Side-chain changes in a nanobody directed at a Peribacillus NAD(P)H-binding protein

The target was an NAD(P)H-binding protein from Peribacillus, possibly a single domain of it. The site comprised a largely nonpolar helix and a neighbouring strand.

Target sequence: MTYTIVRPVALTNEQASGKIFADEKVFHTDKSIPRADVAAVLAQSVTEEITFNKTFKIFSGTLPIKESLNNI

Starting nanobody: DVQLVESGGGSVQAGGSLRLSCAASGRTSDIKLEAWFRQAPGKEREFVVAIVLEYGYTSYADSVKGRFTISVDNAKDTVYLQMNSLKPEDTAVYYCAAGDLSNGFTIYFPYWGLGTQVTVSS

Modelled complex:
Amino acid sequence: MTYTIVRPVALTNEQASGKIFADEKVFHTDKSIPRADVAAVLAQSVTEEITFNKTFKIFSGTLPIKESLNNI
Amino acid sequence: DVQLVESGGGSVQAGGSLRLSCAASGRTSDIKLEAWFRQAPGKEREFVVAIVLEYGYTSYADSVKGRFTISVDNAKDTVYLQMNSLKPEDTAVYYCAAGDLSNGFTIYFPYWGLGTQVTVSS
């Protein structure tokens, strides 16, 4: 079975921005991400082969979700 | 534990419609992600559609976009799959699956129904 592990940073209750940064590298950051953006990333990741069997961190960023996932 | 029961399968002619239901019971508060998969004889199980329940975000396989629609009735813990413009290649056993996000937002489907048969004739 294919799996994807999304590791969000500190969660906020702000509106979804639709703009994130995604990275496989493990690093410390003080950035945050709206819970609604995390949910949108999860939905998109179900069909994005580039995320299959990977673990990656996400936080608020400047790129649309699909484009950000292509850079991990 | 969580149990999933599919219903609504059957036989239709090409171009027809069917509506599948997936009723969840047990520890349903742990379910955050629900999906439909399908498996035709001799083929591997393939993804059809998923929904993130809290926010309603959806993701569809390209082969069903524009023809299939997933929806949710949270009061009944039930997910529906409306299948329109059915084609013979949609013939398969359709499985409902559910995932728990409690372990770091993992996309993984530990819970599965037994499936419901959909047959589309030419």
């Amino acid at each position: 079975m294919t799996y994807t592990i999304v590791r969000p940073v500190a969660l906020t209750n702000e509106q979804a921005s639709g703009k994130i940064f995604a990275d496989e590298k493990v690093f410390h950051t003080d950035k945050s991400i709206p819970r609604a953006d995390v949910a949108a990333v999860l939905a998109q990741s179900v069909t994005e082969e580039i995320t299959f069997n990977k673990t990656f961190k996400i936080f608020s960023g400047t790129l649309p979700i699909k484009e950000s996932l292509n850079n991990i | 534990d969580v149990q999933l029961v599919e219903s609504g399968g059957g036989s239709v002619q090409a171009g027809g419609s069917l509506r599948l239901s997936c009723a969840a019971s047990g520890r349903t508060s742990d379910i955050k992600l629900e999906a439909w998969f399908r498996q035709a004889p001799g083929k591997e199980r393939e993804f059809v559609v998923a929904i993130v329940l809290e926010y309603g975000y959806t993701s569809y396989a390209d082969s069903v976009k524009g023809r299939f629609t997933i929806s949710v009735d949270n009061a009944k813990d039930t997910v529906y799959l409306q299948m329109n413009s059915l084609k013979p290649e949609d013939t398969a056993v359709y499985y409902c699956a559910a995932g728990d996000l409690s372990n770091g937002f993992t996309i993984y489907f530990p819970y599965w129904g037994l499936g419901t048969q959909v047959t589309v004739s030419s």

Numbering runs sequentially along each chain rather than by an antibody scheme. Initially, the binder's CDR2 lay along the target helix (Arg35 to Thr47), while CDR3 formed backbone hydrogen bonds with target Thr4 and Val6. All structures, and all gains, losses and ties in binding, were computed rather than measured. Each candidate was made from, and compared with, the best design so far, termed the incumbent.

1. V52F + I107Q was a predicted loser for binding. Binder Val52 had rested against target Ala39, Leu42 and Ala43, and binder Ile107 against target Thr4, Leu42 and Val46. The candidate could not be placed reliably, so crowding by phenylalanine and burial of a polar amide remained only possible explanations.

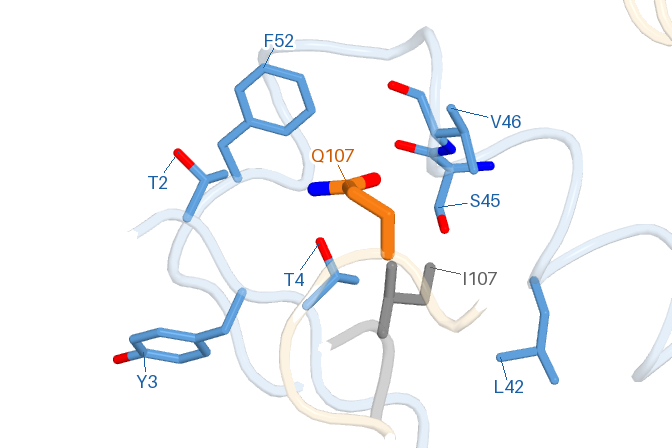
I107Q near target Thr4, Leu42 and Val46, with the old side chain gray, the new one orange and target residues blue. Dashes in these pictures mark polar contacts in a single prediction; only those that persist from model to model count as bonds in the text.

2. With V52S + S59I, modelled binding was compromised. Binder Ser59 had hydrogen-bonded to target Thr47 and the backbone of Ala43, which an isoleucine side chain cannot do, and serine offered less nonpolar surface at binder position 52. No dependable binding geometry emerged to separate these effects.

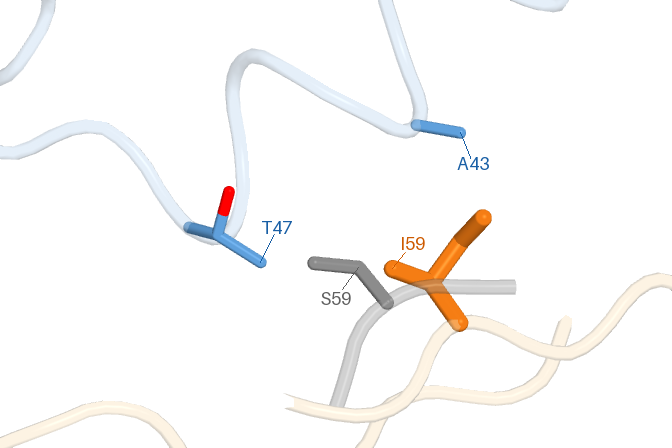
S59I beside target Ala43 and Thr47.

3. Y55R + G104R produced looser predicted binding than the incumbent. Binder Tyr55 had covered target Arg35, Ala36 and Ala39, whereas binder Gly104 had no persistent contact. Charge repulsion near target Arg35 was conceivable, but the candidate's placement was uncertain.

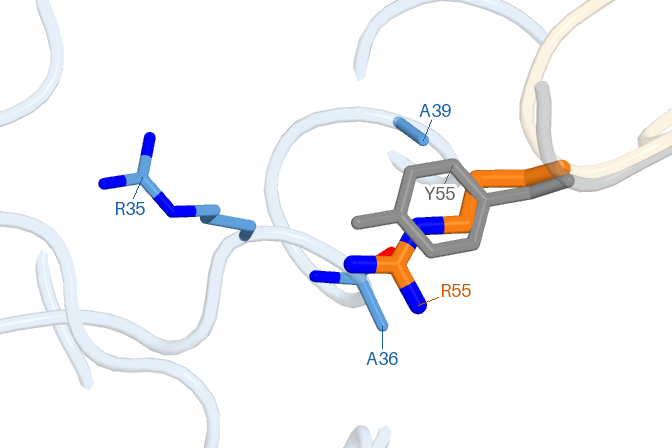
Y55R near target Arg35, Ala36 and Ala39, with the variant overlaid on the earlier design's pose.

4. F105W + I107V was expected to bind far more tightly and became the incumbent. Binder Trp105 kept phenylalanine's contacts with target Val6, Pro8, Val38 and Leu42 and also reached Ala39. Binder Val107 retained isoleucine's partners, and both backbone hydrogen bonds survived, although binder Thr106 lost contact with target Ile5. The larger ring and smaller neighbour may together have fitted better between strand and helix.

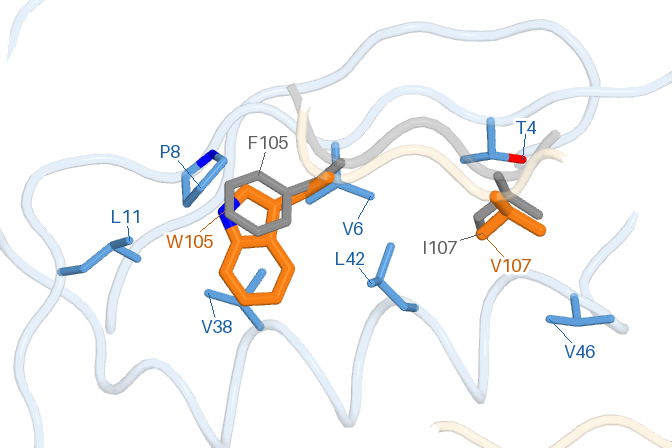
F105W + I107V among target Thr4, Val6, Pro8, Val38, Leu42 and Val46.

5. Under L53T + V107I, the modelled interface became weaker. Binder position 53 made no lasting target contact in either form, while binder Ile107 added target Ser45 to valine's partners. The contacts did not explain the decline.

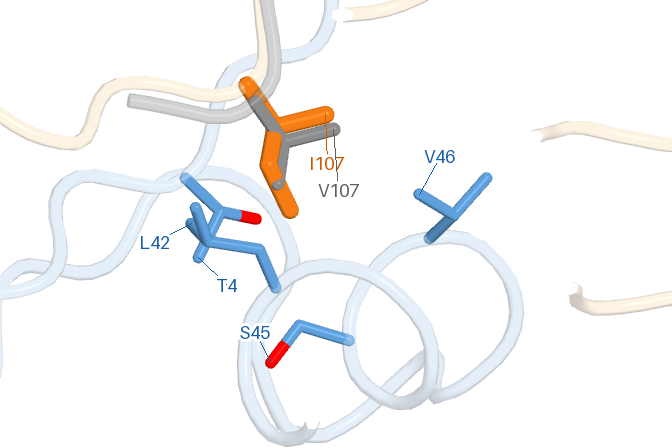
V107I beside target Thr4, Leu42, Ser45 and Val46.

6. Y55F + W105F ranked as a loser for predicted binding. Binder Phe55 touched the same residues as tyrosine, but binder Phe105 no longer reached target Ala39. Reversal of the earlier ring enlargement was a plausible cause, though it was not tested alone.

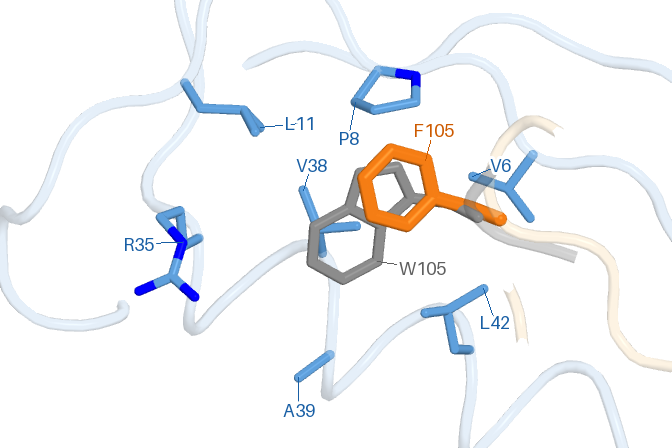
W105F among target Val6, Pro8, Val38, Ala39 and Leu42.

7. With K32Y + Y55F, computed binding improved, and both changes were carried forward. Binder Phe55 still covered target Arg35, Ala36 and Ala39, suggesting that the hydroxyl was dispensable. Neither lysine nor tyrosine at binder position 32, in CDR1, touched the target consistently here. Binder Val52 gained contact with target Ala39, but the benefit could not be assigned to either change.

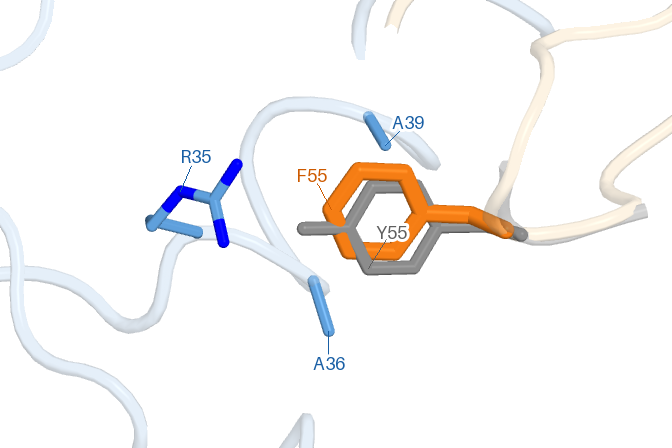
Y55F against target Arg35, Ala36 and Ala39.

8. F55L + Y108G produced much looser predicted binding. Binder Leu55 kept only target Ala39 of the ring's partners, and binder Gly108 gave up tyrosine's packing on target Met1 and Tyr3. The hydrogen bond from binder Ser59 to target Thr47 also disappeared. Removing two rings probably left too little surface against the target.

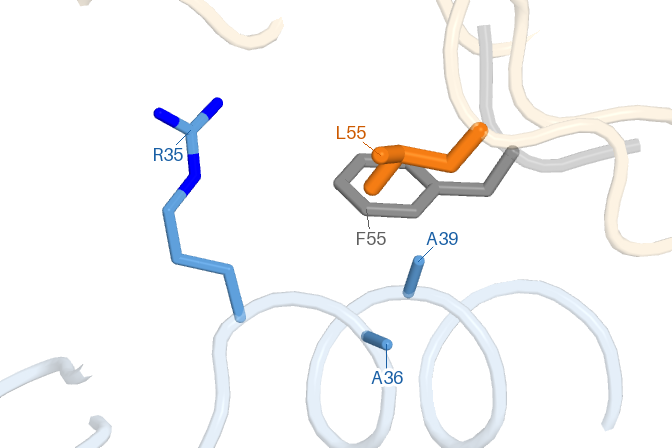
F55L near target Arg35, Ala36 and Ala39.

9. T58V + W105V was expected to bind far more weakly. Binder Thr58 had only grazed target Ala43, whereas binder Trp105 had bridged strand and helix. Valine was probably too short to do the same, although no trustworthy model of the complex was obtained.

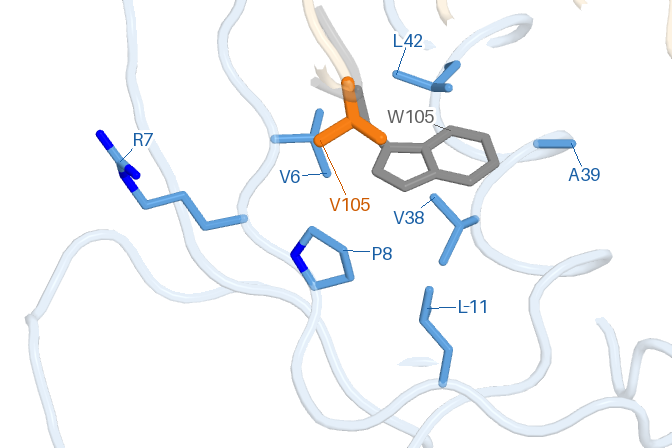
W105V near target Val6, Pro8, Val38, Ala39 and Leu42.

10. Under I31W + S59M, the predicted interface became much weaker. Binder Trp31 packed on target Arg35 and Ala39, where isoleucine had merely brushed Arg35. Binder Met59 lay against target Ala43 and Gln44 but lacked both of serine's hydrogen bonds. The new packing apparently failed to compensate.

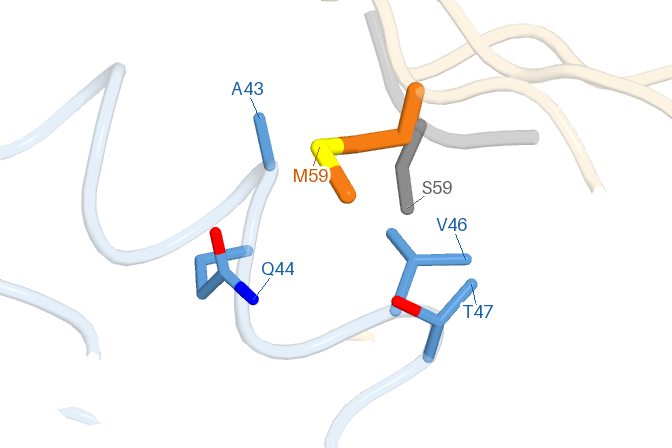
S59M beside target Ala43, Gln44 and Thr47.

11. F55I + T106Y was a heavy loser for modelled binding. The binder shifted, and its Ile55 met target Ala16 and Ala36, leaving Arg35 and Ala39. Binder Tyr106, like the threonine before it, made only glancing contacts. Binder Tyr57 gained a hydrogen bond to target Gln44, but several CDR2 contacts with the helix were lost, perhaps because the ring at position 55 had helped seat the loop.

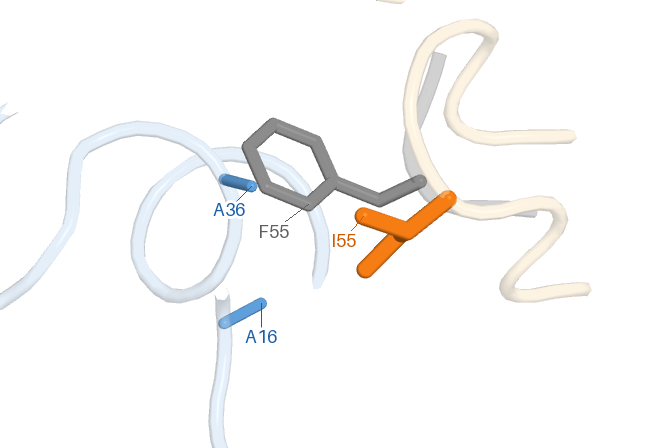
F55I near target Ala16 and Ala36, with the old binder overlaid on the new pose.

12. With F55W + L101I, predicted binding was essentially untouched, and the incumbent was retained. Binder Trp55 covered the same helix residues as phenylalanine, and binder Ile101 kept leucine's contact with target Leu42. The helix seemed to tolerate a larger ring without rewarding it.

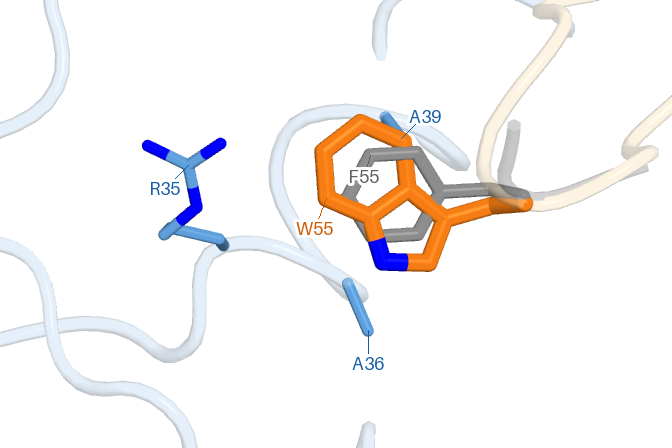
F55W against target Arg35, Ala36 and Ala39.

13. W105Y + V107T produced tighter computed binding and replaced the incumbent. Binder Tyr105 kept target Val6, Pro8 and Val38 but gave up Ala39 and Leu42. Binder Thr107, similar to valine in shape, still packed on target Leu42, Ser45 and Val46 and added a hydrogen bond to the backbone of Thr4. That bond may have outweighed the reduced packing, although the changes were not separated.

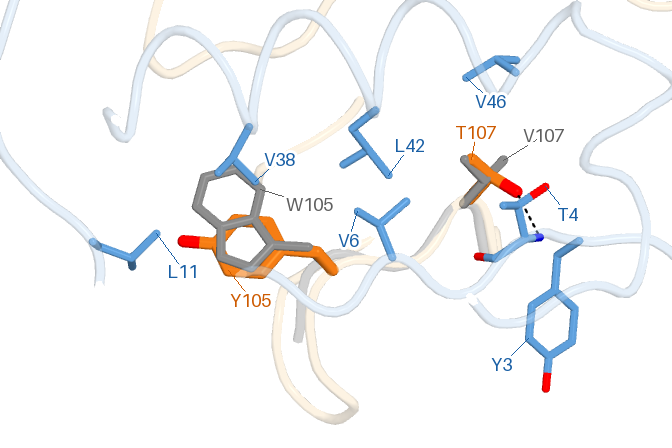
W105Y + V107T among target Thr4, Val6, Val38, Leu42 and Val46.

14. L53T + T107I was expected to bind more weakly. Binder Ile107 packed on target Thr4 and kept the backbone pairing, but lost the hydroxyl's hydrogen bond. Binder position 53 again stayed clear of the target. Binder Tyr32, which touched target Leu42 in the incumbent, lost that contact, while binder Leu101 and Tyr105 gained it.

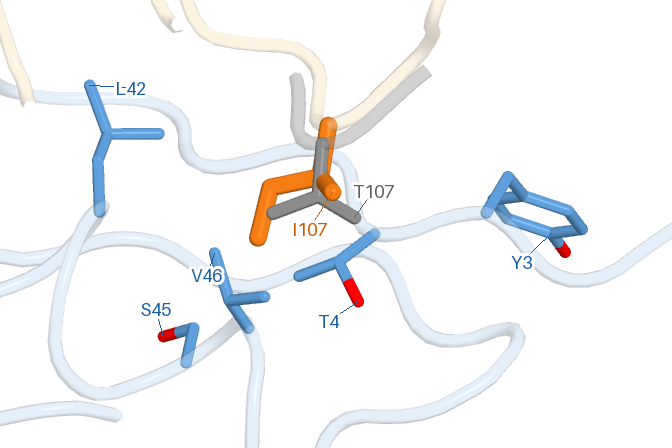
T107I beside target Thr4, Leu42, Ser45 and Val46.

15. Under G99D + T107I, the computed interface became weaker. Binder position 99 had no stable contact before or after. Binder Ile107 forfeited both the side-chain hydrogen bond to target Thr4 and packing on Ser45, though aspartate might also have disturbed the CDR3 loop.

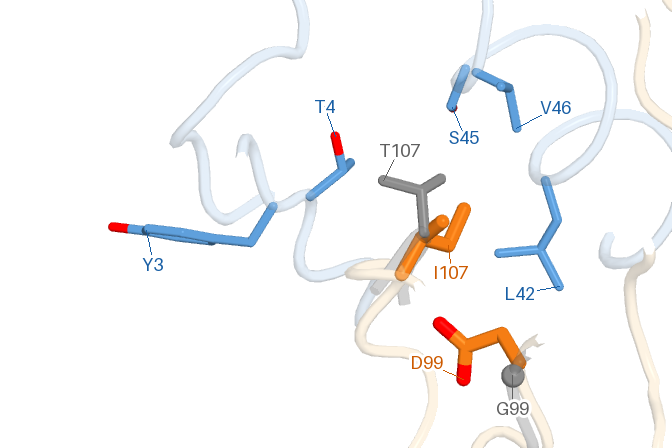
G99D + T107I, with target Thr4, Leu42, Ser45 and Val46.

16. Y32W + S59V was a predicted loser for binding. Binder Trp32 lost tyrosine's contact with target Leu42. Binder Val59 packed on target Ala43, Val46 and Thr47 in place of serine's hydrogen bonds, again suggesting that nonpolar contact was a poor substitute there.

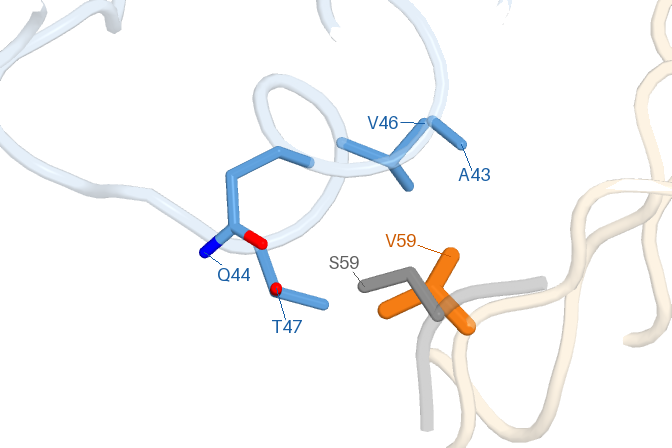
S59V beside target Ala43, Val46 and Thr47.

17. With T107I + P110A, modelled binding was compromised. Binder position 110 did not engage the target steadily in either form, and binder Ile107 again lacked the extra hydrogen bond to target Thr4. That loss recurred with three different accompanying changes, making it the likeliest shared cause.

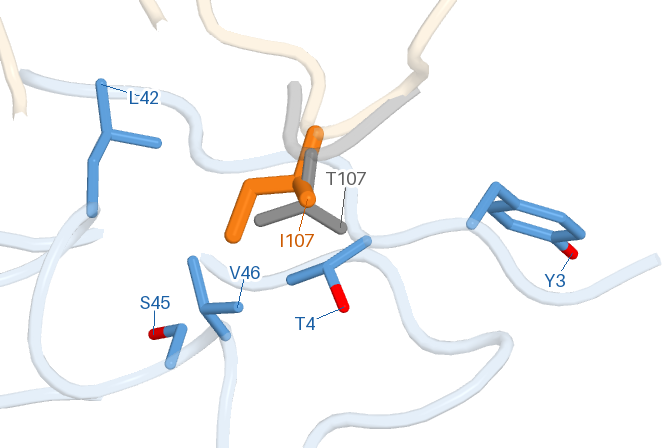
T107I near target Thr4, Leu42, Ser45 and Val46.

The best design was candidate 13, which differed from the start by K32Y + Y55F + F105Y + I107T. Its interface was modelled with confidence, and its predicted binding was far better than that of the starting nanobody.

Final nanobody: DVQLVESGGGSVQAGGSLRLSCAASGRTSDIYLEAWFRQAPGKEREFVVAIVLEFGYTSYADSVKGRFTISVDNAKDTVYLQMNSLKPEDTAVYYCAAGDLSNGYTTYFPYWGLGTQVTVSS

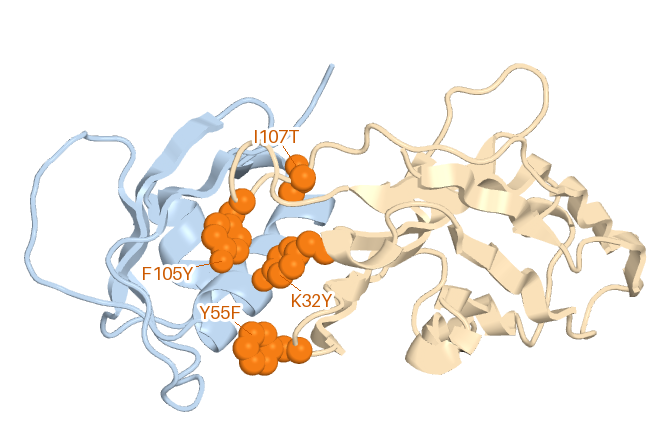
The whole final complex, with the target pale blue, the binder pale orange and side chains that differ from the start as orange spheres.

The predictions favored a CDR3 that paired with the target strand through the backbones of binder positions 105 and 107. Position 105 suited a large aromatic, tyrosine or tryptophan, against target Val6, Pro8 and Val38. Position 107 suited a small branched residue, particularly threonine, which could pack on target Leu42 and Val46 while hydrogen-bonding to the Thr4 backbone.

Along the helix, the predictions favored an aromatic at binder position 55 over target Arg35, Ala36 and Ala39, and serine at 59 bonding to target Ala43 and Thr47. The best design also placed binder Tyr32 on target Leu42, binder Val52 on target Ala39 and Ala43, and binder Tyr108 on target Met1 and Tyr3. Because changes came in pairs, these preferences were inferences. The models argued against aliphatic or charged residues at binder position 55, nonpolar residues at 59, valine at 105 and a return to isoleucine at 107.